# Side-chain swaps in a minibinder against flavodoxin

The starting design is a helical minibinder of 67 residues that rests its first and fourth helices against a flavodoxin from Vibrionaceae. All structures and binding changes here come from computation, not from lab measurements.

Target sequence: MINQPDVAAIKNQWLFDQVNVEFPTEESLQGRDLYQKAVVQRSSRPFIELTEEPNLSLLEEVYLVDFHRMTIWFALLQASLWSDKNDQSKVIEFFTQIIYSAPCELYLGFQNGEPVAAGIVTSTSHEILISDIVTLDKNAFGGEDVFTRLLLAKWRANHECNGNVFIEQ

Starting design: NIERRLRRRVAAYFLYRYFGDEIVDEFREFMDNEEGLIEFAEKLAEKAKEKGQPDIDFEDLRRLLFD

Computed backbone of the complex, before any changes:
């Protein structure tokens, strides 16, 4: 039995499909394989939201990725999770092939004009998943937990879904 | 700072995924020539629709290559 919510499977399939094209590069397919191997080791758990108001100055530095130059920054941050330079190149090629569509949204967090954090929010009518969280520095945005909460707050500012929230780790 | 070489590589791969190798020489000229890119905009959109793929927006591609 797969121990993950439906929204996690939806996010994974959405990503895998990004390179289901007539002429994929070999590197993008290898990057997908690397991501798939990593993601099968992850699990999702319910995420407990805080009622405390988020830090507004940090929240203003969280942006929806909505043009492809930002996707490059997103891909560079995601690739930092792989230590091998050849694997990083493949993962970068995979993530830079993303074309934006429902139900997944990519986000970046900036400090001093530089992208330092990234994540994905995926939603259905009943579930919300926060996944693929990365920060370059343990203290960027106060760390991954703080960035995760800011990302959800940013997402909720533009969406009216009250489904169950999960975090993938 | 996004590396300009990486941006050009990504733009080339978007074009490759739609067309493969068959129009690589045609693409070479517009990667350094914004005016040439306009000449391909309708071809790119038409080809993407034929393949059942989402279009890359012309303005987004232009920004990727030239901004």

On binder helix 1, L6, R7 and V10 gather around target I72, with R7 also close to the like-charged target R69. Further along, binder Y13 meets target T25 and E93, F14 meets target H68 and I99, and Y16 lies against target F23 and T25. Binder R17 hydrogen-bonds to the target backbone at Q18 and Q97.

On helix 4, binder D60, R63 and L64 cover target F67 and H68. Elsewhere, binder K51 forms a salt bridge with target E22, and binder P54 touches target I99. Each trial is built on and compared with the best design so far, called the reference.

## Trial 1: V10T

In the computational screen, V10T is predicted to strengthen binding. The valine on helix 1 sits against target I72 and T96, whereas threonine only grazes those residues and target Q97. A similarly sized side chain with a hydroxyl may suit this partly polar patch, though no new hydrogen bond appears to explain the gain. T10 carries forward.

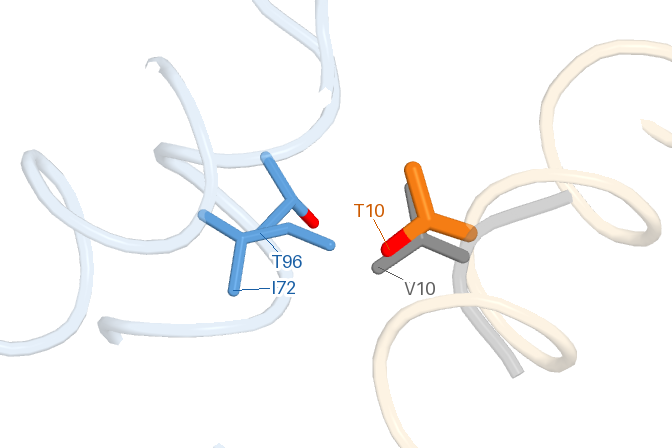
V10T beside target I72 and T96, with the old side chain gray, the new one orange and target residues blue. The close-ups each come from a single predicted structure, whose polar contacts are dashed; only those that persist from model to model count as bonds in the text.

## Trial 2: D60H

Think of D60H as a large downgrade to predicted binding. The aspartate on helix 4 contacts target F67 and H68, hydrogen-bonding to both the backbone and side chain of H68. The variant cannot be placed reliably on the target, so its contacts are unknown. A bulkier ring is plausibly a poor substitute for a compact carboxylate here.

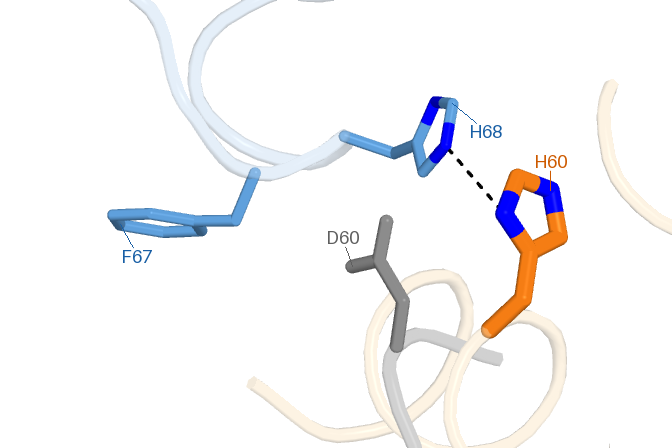
D60H beside target F67 and H68.

## Trial 3: Y13S+F14L

Assessed for binding to the target, Y13S+F14L is expected to hold more strongly than the reference. On helix 1, serine trades the tyrosine's contacts with target T25 and E93 for a hydrogen bond to E93. Leucine keeps the phenylalanine's contact with target H68 but touches target Q97 in place of I99.

Smaller side chains may fit this stretch better than two aromatic rings, but neither swap can take the credit alone. Both join T10 in the reference.

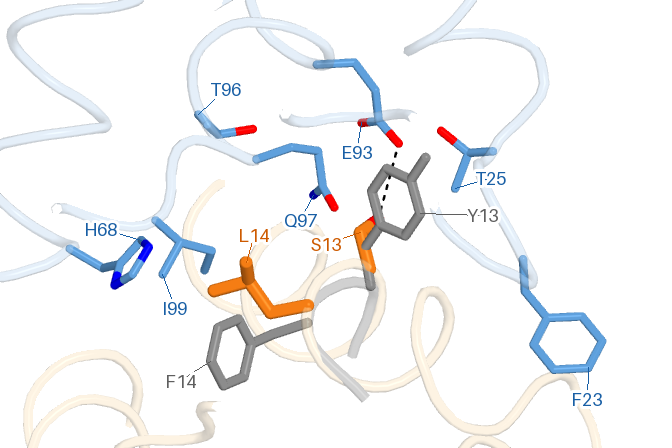
Y13S+F14L among target T25, H68, E93, Q97 and I99.

## Trial 4: D60H

On the updated reference, D60H is predicted to weaken binding sharply. The histidine still touches and hydrogen-bonds to target H68, but loses the bond to its backbone and the contact with target F67. Binder L14 also leaves target H68, and binder K51 loses its salt bridge to target E22, although binder E3 gains contact with target W73. Poor results in both backgrounds suggest that the aspartate's shape or charge matters.

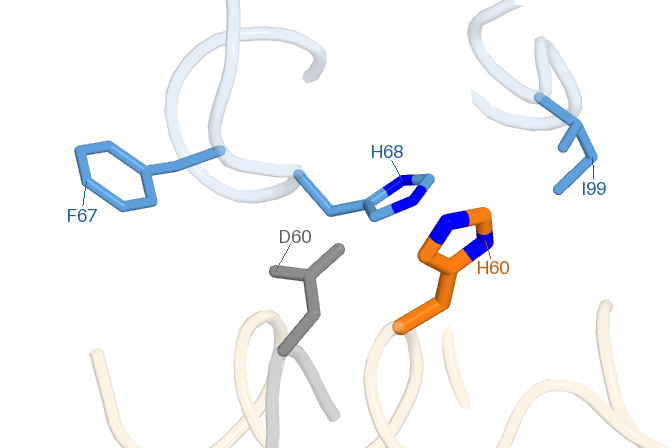
D60H with target F67, H68 and I99.

## Trial 5: Y18F+L64W

Read Y18F+L64W as a major downgrade to modelled binding. In the reference, binder Y18 on helix 1 only brushes target E22, F23 and I99, while L64 on helix 4 rests against target H68 and R69. The variant has no dependable placement. Tryptophan may crowd the leucine's site, but the loss of the tyrosine hydroxyl could also contribute.

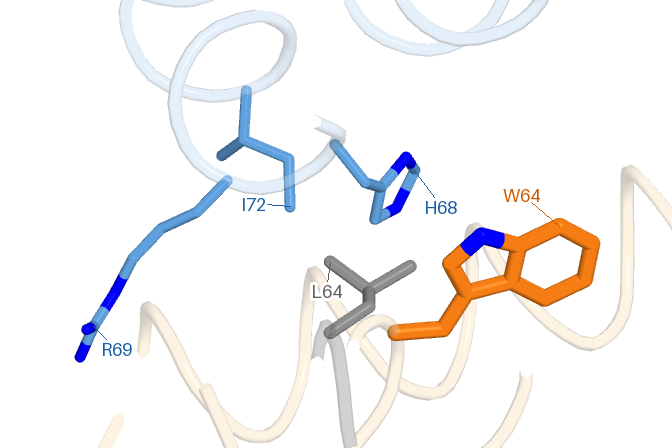
L64W near target H68, R69 and I72.

## Trial 6: T10S+I56E

The T10S+I56E variant is computed to bind far less strongly than the reference. Binder T10 lightly touches target I72 and T96, and binder I56, in a loop, has no consistent target contact. Serine removes a methyl group and glutamate puts a charge in place of a hydrophobic side chain. Without a trustworthy model of the complex, the cause remains open.

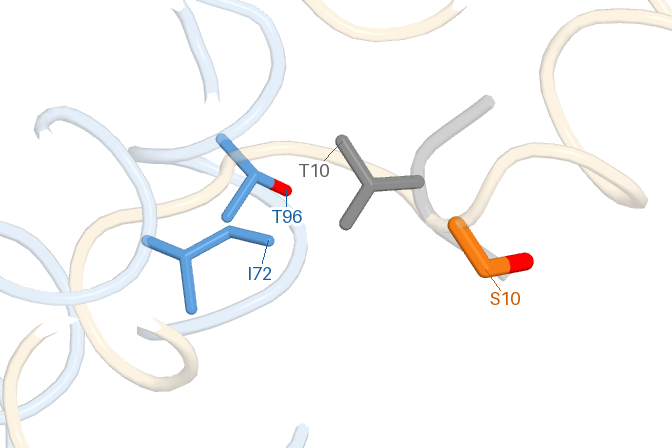
T10S near target I72 and T96, with the variant overlaid on the earlier design's pose.

## Trial 7: R17N+D60H

The screen predicts much weaker binding for R17N+D60H. Asparagine on helix 1 preserves the arginine's contacts with target V21, F23 and Q97, but loses the hydrogen bond to the backbone of target Q18. Binder H60 touches target H68 without the aspartate's hydrogen bonds or its contact with target F67. Since D60H is already costly alone, this pair says little about R17N.

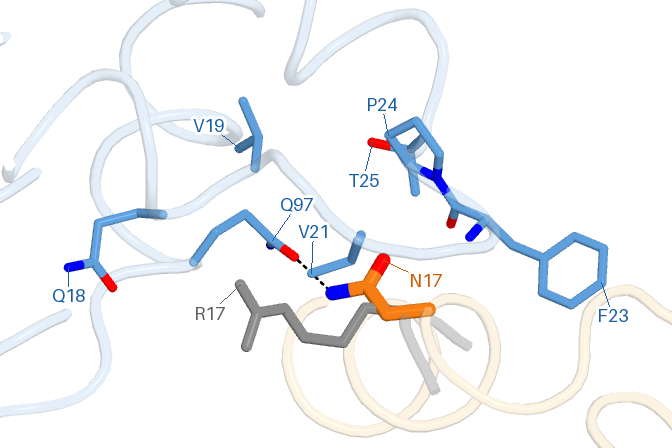
R17N among target Q18, V21, F23 and Q97.

## Trial 8: Y18H+D57T

Think of Y18H+D57T as an upgrade to predicted binding. Histidine skims target E22 and F23 like the tyrosine, but no longer reaches target I99. At binder loop position 57, neither side chain holds a lasting target contact.

The gains appear elsewhere: binder E3 meets target W73, binder D55 meets target I99, and binder I56 meets target H68. The loop may be settling closer to the target, though which swap is responsible is unknown. Both carry forward.

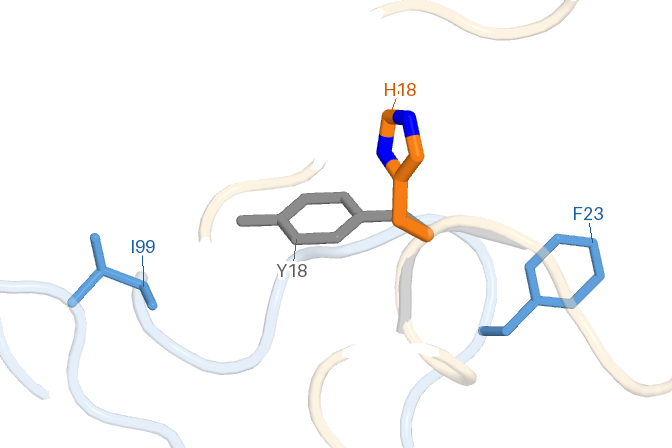
Y18H near target F23 and I99.

## Trial 9: D55N+L64K

With D55N+L64K, the binder is expected to hold the target much less strongly than the reference does. Binder D55 in the loop lies against target I99, and binder L64 against target H68 and R69. No reliable arrangement emerges for the variant. Lysine would bring a positive charge near target R69, a plausible penalty, but its effect cannot be separated from that of neutralizing D55.

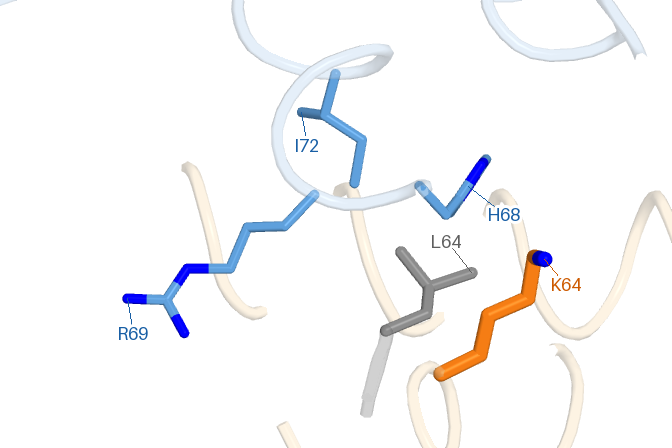
L64K near target H68, R69 and I72.

## Trial 10: F27Y

Computationally, F27Y weakens binding by a large margin. This position is on binder helix 2, and neither ring makes sustained contact with the target. Binder E3 loses a hydrogen bond to target W73, but the contacts do not explain so large a drop. The added hydroxyl might disturb the binder's own packing.

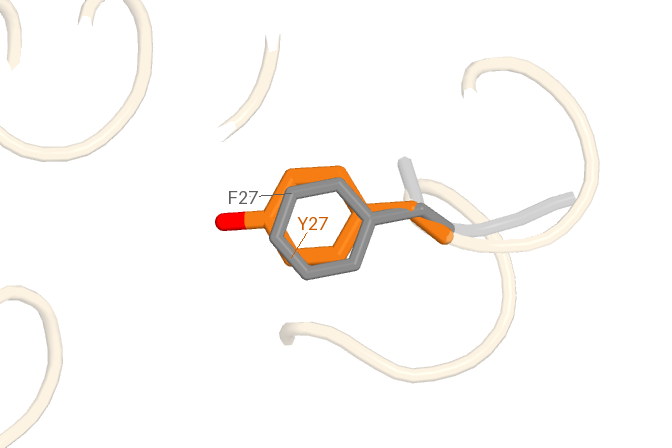
F27Y, with no target residue close enough to be drawn.

## Trial 11: L14I+R63N

Count L14I+R63N as a steep downgrade to computed binding. Isoleucine keeps the leucine's contact with target H68 but loses target Q97, while asparagine on helix 4 touches target F67 as the arginine does. Binder T10 gains contact with target I72, and binder E3 stops resting against target W73. Branching nearer the backbone at position 14, or lost length and charge at 63, could be responsible.

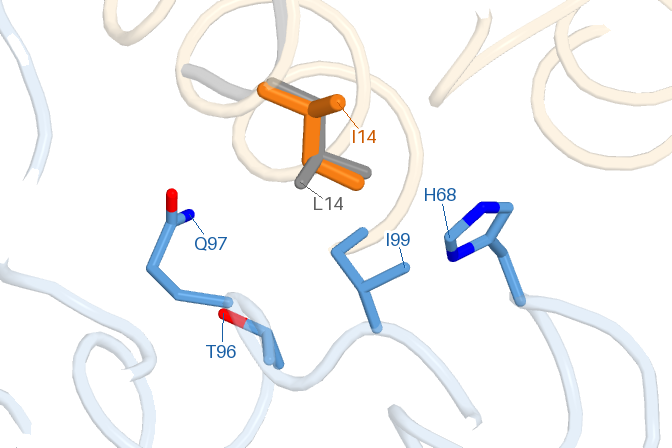
L14I among target H68, T96, Q97 and I99.

## Trial 12: R17N

The variant carrying R17N alone is predicted to bind far less strongly than the reference. Arginine hydrogen-bonds to the backbone of target Q18 and to both the backbone and side chain of target Q97. Asparagine loses these bonds, although it keeps its contacts with target V21 and F23 and adds a main-chain bond to target E22.

Binder D55 and I56 also lose their target contacts. With the swap isolated, the likely reading is that this site favors arginine's long reach and hydrogen-bond donors.

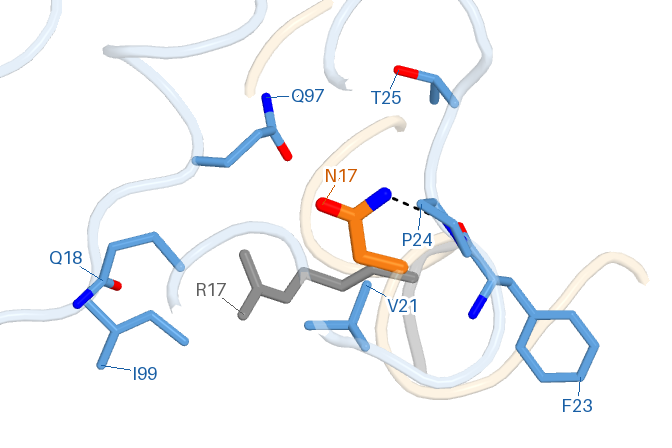
R17N with target Q18, V21, F23, Q97 and I99.

## Trial 13: T10S+R17N

In the screen, T10S+R17N is predicted to weaken binding greatly. The swaps shorten binder T10, which now rests on target T96, and binder R17, which links target Q18 and Q97. The variant's position is too uncertain to read contacts from. R17N could account for the drop, so the serine's effect stays unresolved.

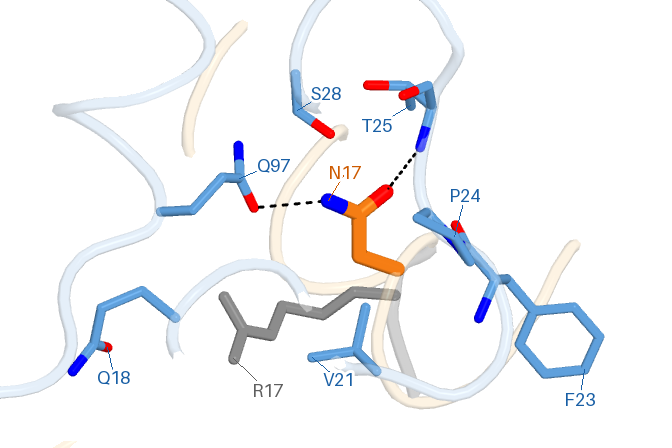
R17N near target Q18, V21, F23 and Q97.

## Trial 14: R7L+R17N

Think of R7L+R17N as a large downgrade to expected binding. Leucine on helix 1 removes the like-charge pairing with target R69, keeps contact with target R69 and I72, and adds target H68. Binder N17 bonds to the backbone of target T25 instead of the backbones of Q18 and Q97, and binder L14 and I56 both leave target H68. Any benefit from easing the repulsion may be masked by R17N.

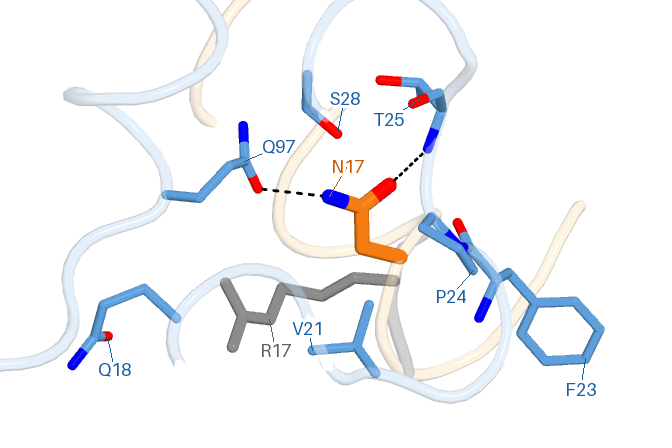
R17N among target Q18, F23, T25 and Q97.

## Trial 15: R17N+I56E

Modelled against the target, R17N+I56E binds much less strongly than the reference. Asparagine retains a hydrogen bond to the side chain of target Q97, but not those to the backbones of target Q18 and Q97. In the binder loop, glutamate gives up the isoleucine's contact with target H68, and D55 leaves target I99. The new charge may unsettle the loop, though R17N is costly by itself.

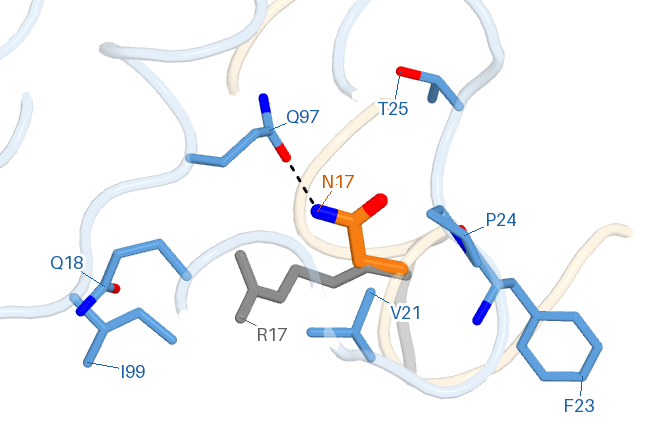
R17N beside target Q18, V21, F23 and Q97.

## Trial 16: R7F+R63P

The prediction for R7F+R63P is far weaker binding. Binder R7 lies against target R69 and I72, and binder R63 against target F67, but the variant yields no credible complex to compare. Proline lacks a backbone NH and may distort helix 4, while phenylalanine may fit poorly on helix 1. Either could explain the loss.

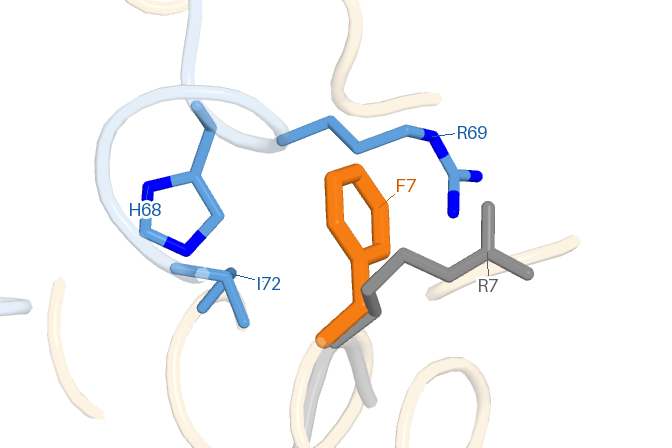
R7F near target H68, R69 and I72.

## The final design: V10T+Y13S+F14L+Y18H+D57T

The best design is the one from trial 8, which is predicted to bind far more strongly than the start.

Final sequence: NIERRLRRRTAASLLYRHFGDEIVDEFREFMDNEEGLIEFAEKLAEKAKEKGQPDITFEDLRRLLFD

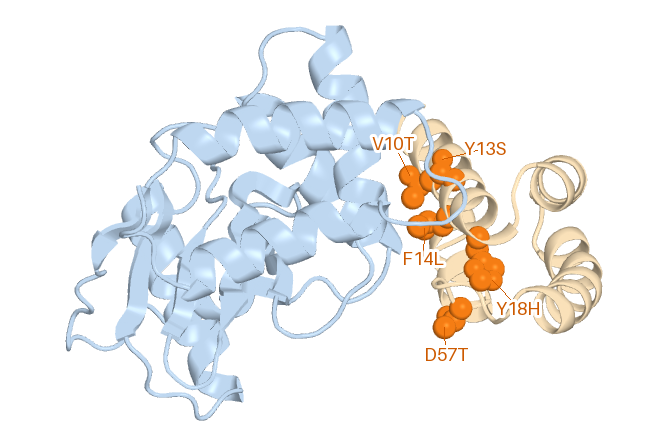
The whole final complex, with the target pale blue, the binder pale orange and side chains that differ from the start as orange spheres.

## What this target wants from a binder

The predictions most clearly favor a long hydrogen-bond donor, arginine, at binder position 17, reaching target Q18 and Q97. They also favor compact, acidic aspartate over histidine at position 60 beside target H68, although its hydrogen bonds do not persist in the final model.

Along helix 1, they favor small, polar threonine at 10 by target T96 and, as a pair, serine at 13 bonding to target E93 with leucine at 14 against target H68 and Q97. Binder H18 and T57 help together, apparently indirectly.

The final model also has binder L6 against target I72 and L76, binder Y16 against target F23 and T25, and salt bridges from binder E3 and R9 to target R69 and E93, respectively. None of these positions is tested by a swap.

Around target F67, H68 and R69, the predictions favor keeping the binder's hydrophobic I56 and L64 and its long R63, though that evidence comes only from paired swaps. On the same tentative basis, they argue against a negative charge at 56, asparagine or proline at 63, and bulk or positive charge at 64. The clearest swaps to avoid are R17N, D60H and F27Y, the last showing that a residue with no lasting target contact can still matter to predicted binding.